Engineer: A phenylalanine on a helix, flanked by valines, marks this site on the pentacotripeptide-repeat region of a PRORP domain-containing protein.

The target is: MPRSCFWNAIIVGYVQEEEEVVAFSLFQRMNLDGVVPDEVSLASILSACGNIKVLDVGQQLHCLSVKLGLEPNLFAGSSLIDMYSKCGDIEDAQKIYSRMPERSVVSFNALIAGYAPKNIKEAISLIHEMLILGLKPSEITFVSIIDVCKGSAKVILACRSIVL

The starting nanobody is: QVQLVESGGGSAQPGGSLRLSCAVSGSNFFILMLGWFRQAPGKQRELVARINRVINSTNYADSVKGRFTISRDNGWNTVYLQSNSLKPEDSAVYYCNVLALSRITKEAYNYWGQGTQVTVSS

Computed backbone of the complex, before any changes:
Amino acid sequence: MPRSCFWNAIIVGYVQEEEEVVAFSLFQRMNLDGVVPDEVSLASILSACGNIKVLDVGQQLHCLSVKLGLEPNLFAGSSLIDMYSKCGDIEDAQKIYSRMPERSVVSFNALIAGYAPKNIKEAISLIHEMLILGLKPSEITFVSIIDVCKGSAKVILACRSIVL
Amino acid sequence: QVQLVESGGGSAQPGGSLRLSCAVSGSNFFILMLGWFRQAPGKQRELVARINRVINSTNYADSVKGRFTISRDNGWNTVYLQSNSLKPEDSAVYYCNVLALSRITKEAYNYWGQGTQVTVSS
């Protein structure tokens, strides 16, 4: 059995249960045991970083991802976009998005969520870009917009732009 | 709550050495990163050296590379800064810093020590 498969299953499970302390300690243990992270373990621990908004840790995981050649990976790259967006660093999220060879609903959703509280017009522009590319917005796509829309008169205009 | 107590600051001659220590205490936290920052009068606080526990890496400011060494004990209760080949521009207040995830609130916080003065004579 691949050693990373064992660690991935455990780390993913604890991140899904919102047990970030356990997930971080397990990731540390994996590294100490000489097991090189892959796109699954990086994506999982980056998700934990975004959830608790620890940009400093996320930035170093980004450096590790680049060193391992995993930044362009759709899974790890989308998780980097999501981590930066949740941490409020939309500029770095955008840079990664711009460099990715493939884009997906997941990577769009991560970037849209990051833009929504800071620049609602850009978030709506990204939704229109999704549609042009033939990607269908999901419930997750709209949740970020709706939450911001509740607090503002601009909300009604933004929501009208999106409704199909 | 995390409590930080620095020691080992003081005066040194150029080319001298000082060893800074920071005792980390408290409960219900997981340390993510720990290290040292410094602030000279009229300047912004800057990173000196930091350990990332999650990926087992260290980071140094360019100005101290090769001269300063950060280390910690096995239990993550103490972080050290061995400061060799000291220069007058190293004079500053040195702050211990811990980024820790609370097991209670599930939020991450930065904790800072009170600071310890390092003065290198000109």
């Amino acid at each position: 059995m691949p050693r990373s498969c064992f660690w991935n299953a455990i780390i993913v499970g604890y991140v899904q249960e919102e047990e970030e302390v356990v997930a971080f300690s397990l990731f540390q243990r994996m590294n100490l045991d000489g097991v090189v992270p892959d796109e699954v373990s990086l994506a999982s621990i980056l998700s934990a970083c975004g959830n608790i908004k620890v940009l400093d840790v996320g930035q170093q995981l980004h450096c590790l991802s680049v060193k391992l050649g995993l930044e362009p990976n759709l899974f790890a790259g989308s998780s980097l976009i999501d981590m930066y967006s949740k941490c409020g660093d939309i500029e770095d999220a955008q840079k990664i998005y711009s460099r990715m060879p493939e884009r997906s609903v997941v990577s769009f959703n991560a970037l849209i969520a990051g833009y929504a509280p800071k620049n609602i017009k850009e978030a709506i522009s990204l939704i229109h870009e999704m549609l042009i590319l033939g990607l269908k917005p999901s419930e997750i796509t709209f949740v970020s917009i709706i939450d911001v829309c509740k607090g503002s008169a601009k909300v009604i205009l933004a929501c009208r732009s999106i409704v199909l | 709550q995390v409590q930080l107590v620095e020691s080992g600051g003081g005066s040194a001659q150029p080319g001298g050495s000082l060893r800074l220590s920071c005792a980390v205490s408290g409960s219900n936290f997981f340390i993510l990163m720990l290290g040292w920052f410094r602030q000279a009068p009229g300047k912004q606080r800057e990173l000196v050296a930091r350990i990332n526990r999650v990926i087992n890496s260290t980071n140094y400011a360019d100005s101290v590379k090769g001269r300063f060494t950060i280390s910690r004990d096995n239990g993550w209760n103490t972080v050290y800064l061995q400061s060799n080949s000291l220069k007058p521009e190293d004079s500053a207040v040195y702050y211990c810093n811990v980024l820790a995830l609370s097991r209670i609130t599930k939020e991450a916080y930065n904790y800072w020590g009170q600071g310890t003065q390092v003065t290198v004579s000109s």

How do they meet?

Analyst: Numbering each chain sequentially, the binder's Phe30, Leu32, Val54 and Leu101 surround that phenylalanine, the target's Phe24. The binder's Arg50 and Lys106 form salt bridges with the target's Asp56 and Glu19. All structures and binding outcomes here come from computation rather than measurement.

Engineer: The first trial is F30L, in CDR1. Weaker or stronger?

Analyst: Neither, by prediction, so the baseline stays. Leucine loses the ring's contact with the target's Ser25 but still covers Val21 and Phe24, suggesting that aromaticity is optional here.

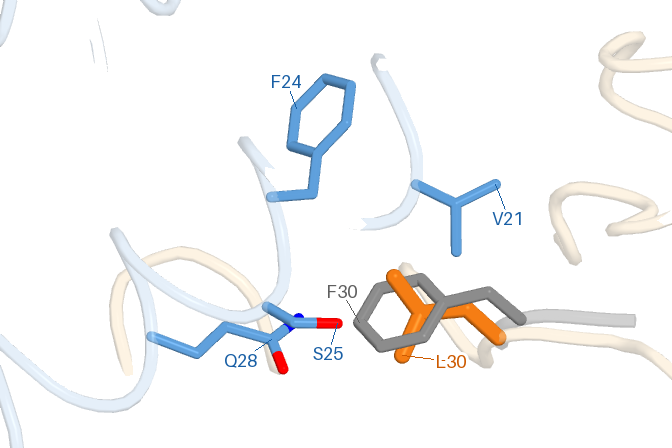
F30L beside the target's Val21, Phe24 and Ser25, with the old side chain gray, the new orange and target residues blue. Each close-up shows one of several predicted models, with close polar atoms joined by dashes; only those that persist from model to model count as bonds in the text.

Engineer: Would M33L in CDR1 with V54I in CDR2 outcompete the baseline?

Analyst: Yes, the pair is predicted to, and becomes the baseline. Leu33 keeps methionine's contacts with the target's Asp56 and Val57. Ile54 retains the target's Phe24, Phe27 and a backbone hydrogen bond to Asn31, exchanging Val57 for Leu61. The greasy surfaces may fit more snugly, though neither replacement can take sole credit.

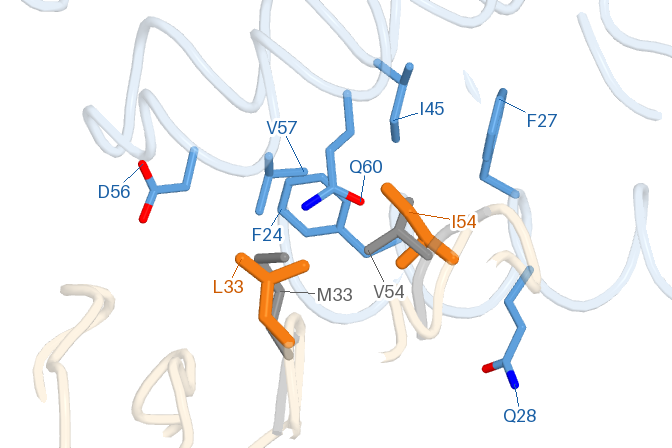
M33L and V54I among the target's Phe24, Phe27, Asp56 and Val57.

Engineer: Would L33W with N56Y, in CDR2, bind better or worse?

Analyst: Far worse, in the model. Trp33 leaves the target's Asp56 and Val57 for Gln60, which loses its hydrogen bond with the binder's Asn52. Tyr56 gains a hydrogen bond to the target's Gln28. Tryptophan may be too bulky, but the effects are entangled.

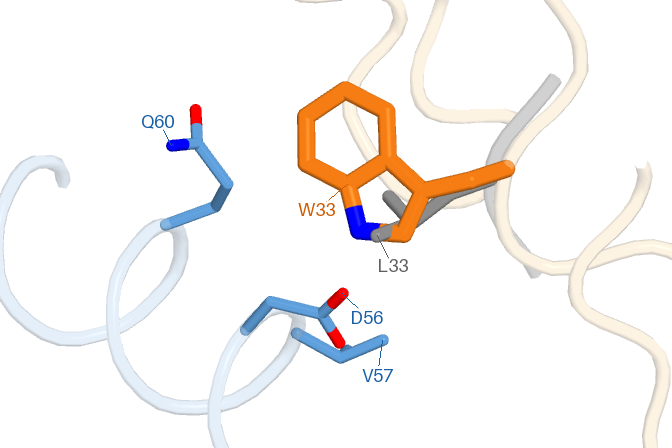
L33W near the target's Asp56, Val57 and Gln60.

Engineer: True or false: I54H would boost affinity.

Analyst: False; predicted affinity drops sharply. Histidine hydrogen-bonds to the target's Gln60 but abandons Phe24 and Phe27. A polar bond apparently cannot repay that lost hydrophobic packing.

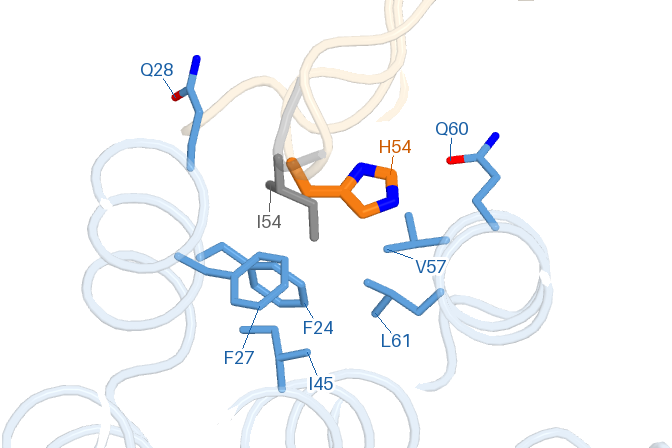
I54H near the target's Phe24, Phe27 and Gln60.

Engineer: Would K106N with A108R, both in CDR3, be worth keeping?

Analyst: Not especially; modelled binding barely changes, and neither stays. Asn106 trades the salt bridge with the target's Glu19 for hydrogen bonds to nearby backbone. Arg108 reaches the backbone of the target's Ile52 and Lys53, while the binder's Arg103 leaves Val21. Gains and losses may cancel.

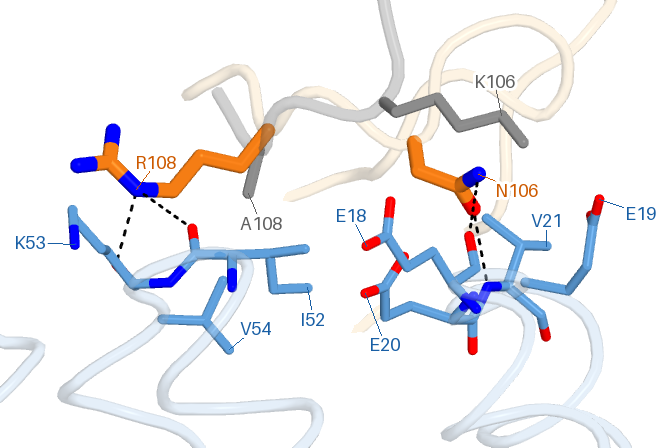
K106N and A108R along the target's Glu18 to Val21 and Ile52 to Val54.

Engineer: Weaker or stronger with L33T?

Analyst: Weaker, as computed. Leucine rests against the target's Asp56 and Val57, whereas threonine only grazes Val57 and Gln60. It is probably too short to fill the space.

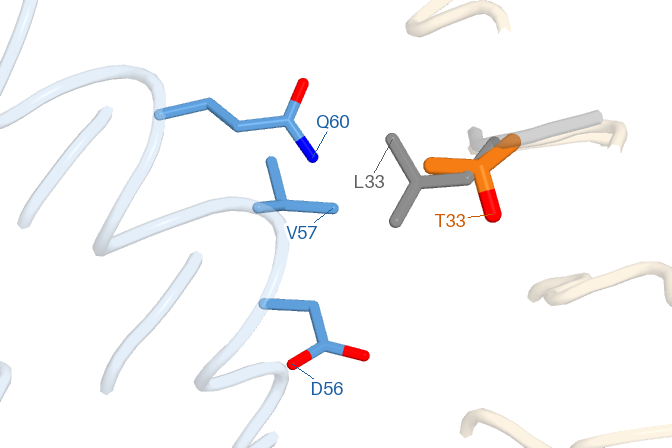
L33T beside the target's Asp56, Val57 and Gln60.

Engineer: Would L32F, in CDR1, outcompete the baseline?

Analyst: No, it is expected to lose. The ring adds the target's Ile52 and Val54 to leucine's Phe24 and Val57. However, the binder's Leu99 loses that Val54 and Leu101 loses Phe24, so the ring may be crowding its neighbours.

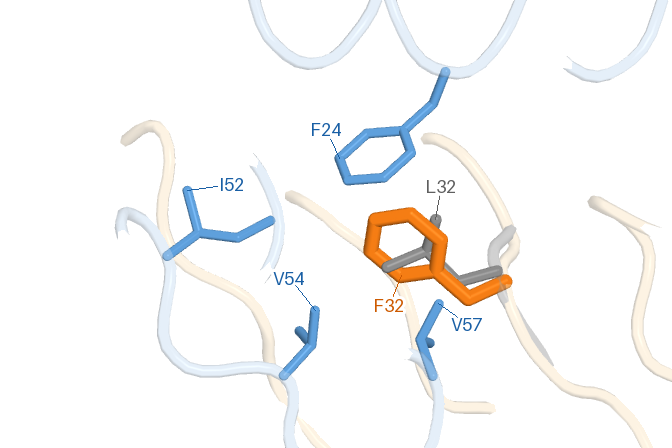
L32F among the target's Phe24, Ile52, Val54 and Val57.

Engineer: Better or worse with F30N?

Analyst: Much worse, by prediction. Asparagine keeps the target's Val21 and hydrogen-bonds to Ser25, but lets go of Phe24. Since leucine holds Phe24 and is tolerated, nonpolar cover there seems to be what matters.

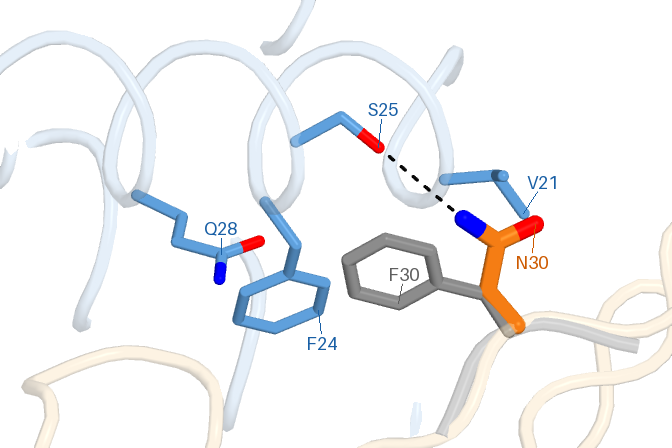
F30N beside the target's Val21, Phe24 and Ser25.

Engineer: True or false: L33Q would raise affinity.

Analyst: False; computed affinity falls. Glutamine still touches the target's Val57 and gains a hydrogen bond to Gln60, but loses Asp56. Its polar tip is probably a poor substitute for leucine's hydrocarbon.

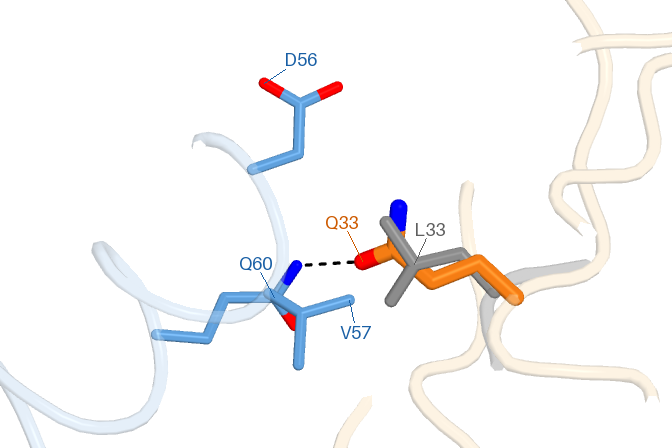
L33Q near the target's Asp56, Val57 and Gln60.

Engineer: Would L33G with L99Y, in CDR3, be worth adopting?

Analyst: No, predicted binding declines. Gly33 has no side chain to reach the target's Asp56 and Val57, while Tyr99 shifts from the target's Val54 to Asp56. Both give up hydrophobic contact, so either could be responsible.

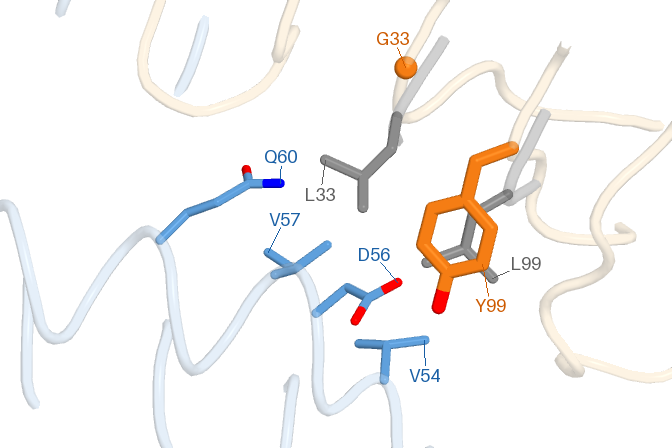
L33G and L99Y near the target's Val54, Asp56 and Val57.

Engineer: Weaker or stronger with L32A and L33F together?

Analyst: Weaker, in the model. Ala32 no longer reaches the target's Phe24 or Val57. Phe33 keeps leucine's contacts and adds Gln60, yet the binder's Arg50, Asn52 and Arg53 lose their polar links to the target's Asp56, Gln60 and Gln28. A cavity, crowding or both could explain it.

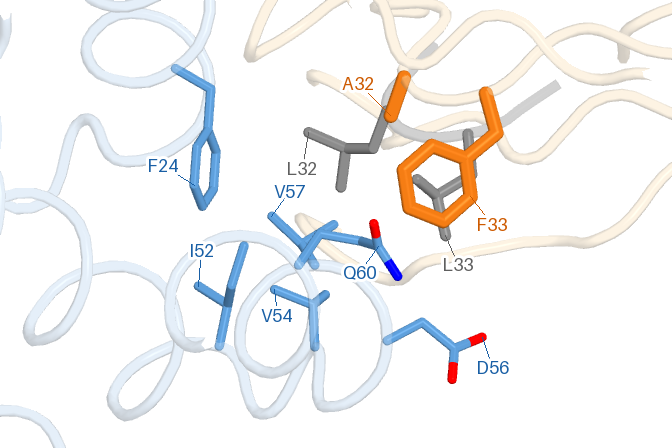
L32A and L33F near the target's Phe24, Asp56, Val57 and Gln60.

Engineer: Would F30L with R53D, in CDR2, outcompete the baseline?

Analyst: No, it loses in the prediction. Leu30 again covers the target's Val21 and Phe24. Asp53 gives up arginine's packing against the target's Gln28, leaving a backbone hydrogen bond. F30L alone is neutral in the starting design, which points toward R53D.

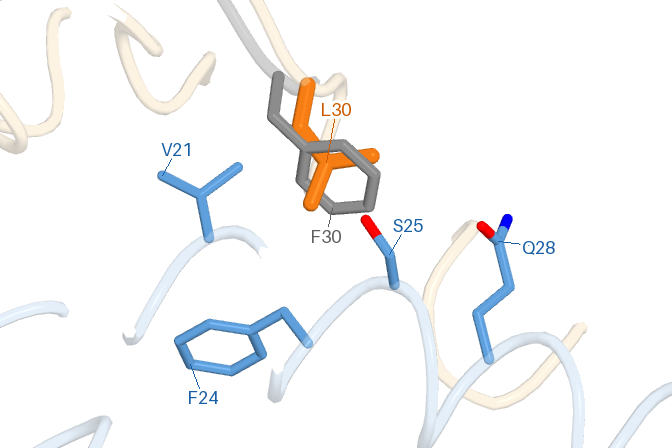
F30L beside the target's Val21, Phe24, Ser25 and Gln28.

Engineer: Does F30Q with L32Y bind better or worse?

Analyst: Far worse, as modelled, with no reliable placement on the target, so contacts cannot explain it. Both replacements add polar groups where nonpolar side chains meet the target's Phe24, a plausible cause.

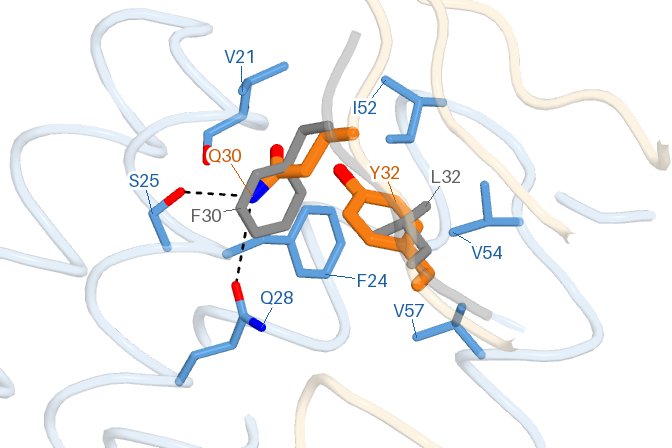
F30Q and L32Y with the target's Val21, Phe24 and Val57.

Engineer: True or false: F30H with A108V would increase affinity.

Analyst: False; expected affinity falls steeply. His30 keeps only the target's Val21. Val108 gains the target's Ile52 and Val54, but the binder's Leu99 and Lys106 lose their partners. Leaving Phe24 echoes F30N, though histidine is not tested alone.

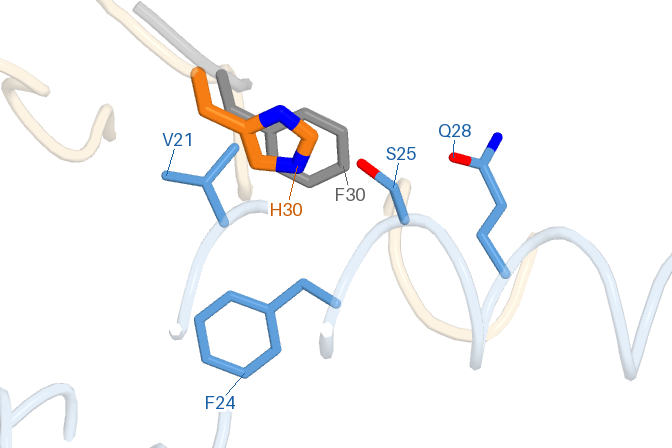
F30H beside the target's Val21, Phe24 and Ser25.

Engineer: Is N56D worth keeping?

Analyst: Not especially; predicted binding is about level, so the baseline stands. The binder's Asn56 merely brushes the target's Leu32, and aspartate makes no lasting contact. There seems little to lose at this edge.

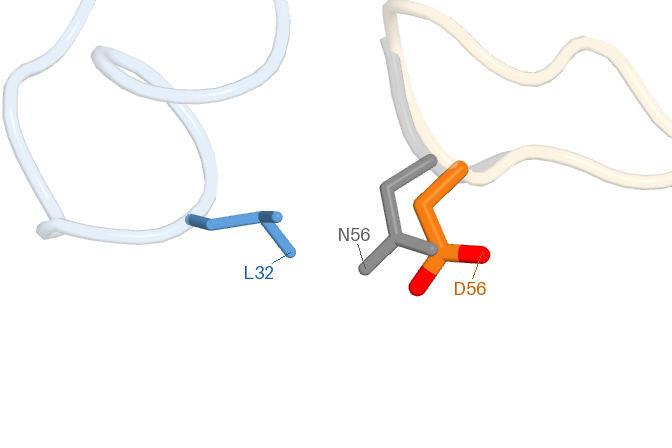
N56D near the target's Leu32.

Engineer: Weaker or stronger with L101V, in CDR3?

Analyst: Stronger, by prediction, and it joins the baseline. Valine keeps the target's Val21 and Ile52 while releasing Glu20 and Phe24. Meanwhile the binder's Leu32 regains the target's Val54, and Ile54 reaches Gln28. The smaller side chain may let the other loops settle.

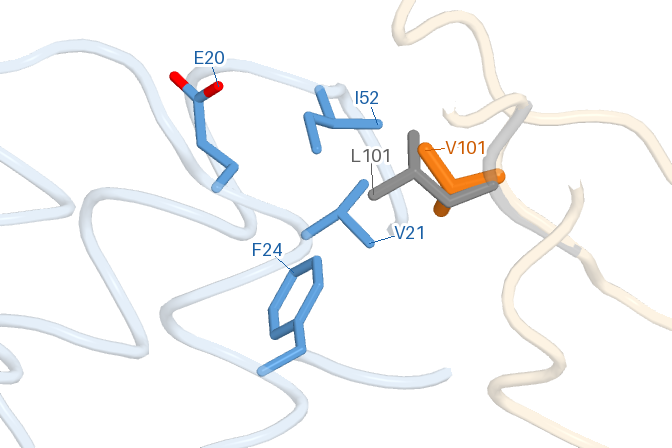
L101V among the target's Glu20, Val21, Phe24 and Ile52.

Engineer: Would I54R outcompete the baseline?

Analyst: No, it is predicted to lose badly. The binder docks differently, with Arg54 far from the target's Phe24 and Phe27, forming a salt bridge with Asp82 close to the like-charged Lys86. The original hydrophobic patch probably cannot accommodate its charge.

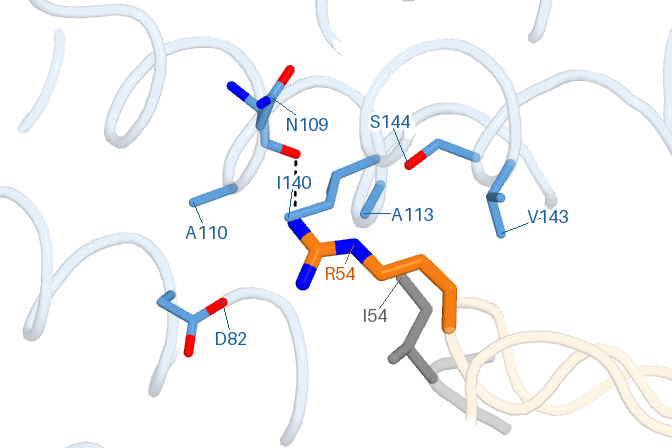
I54R with the old binder laid onto the new pose, near the target's Asp82, Asn109 and Ile140.

Engineer: Which design is best overall?

Analyst: The one carrying M33L, V54I and L101V. It is predicted to bind far better than the start, with a confidently modelled interface.

Its sequence is: QVQLVESGGGSAQPGGSLRLSCAVSGSNFFILLLGWFRQAPGKQRELVARINRIINSTNYADSVKGRFTISRDNGWNTVYLQSNSLKPEDSAVYYCNVLAVSRITKEAYNYWGQGTQVTVSS

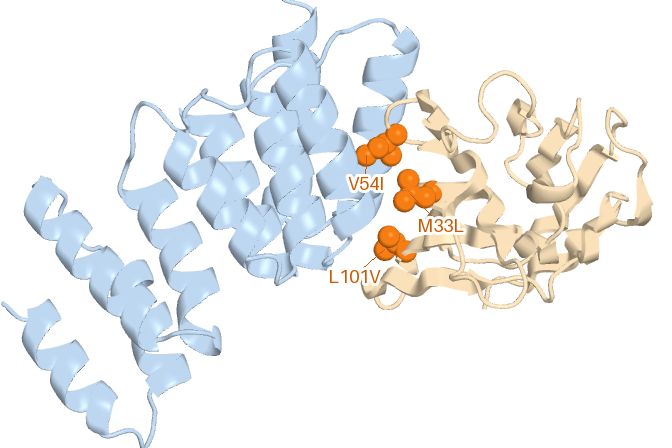
The final complex, target pale blue and binder pale orange, with M33L, V54I and L101V as orange spheres.

Engineer: What does this target want from a binder?

Analyst: The predictions favor well-fitted hydrophobic side chains around the target's Phe24. On the binder, that means phenylalanine or leucine at 30, isoleucine at 54 against Phe24 and Phe27, leucines at 32 and 33 over Val57, and a compact valine at 101 against Val21 and Ile52. Around that core, the binder's Arg50, Asn52 and Arg53 supply polar links to the target's Asp56, Gln60 and Gln28, while binder positions 56, 106 and 108 look more forgiving. The predictions argue against polar or charged replacements at 30, 33 and 54, even when they add a hydrogen bond, and against extra bulk at 32 that displaces neighbouring contacts.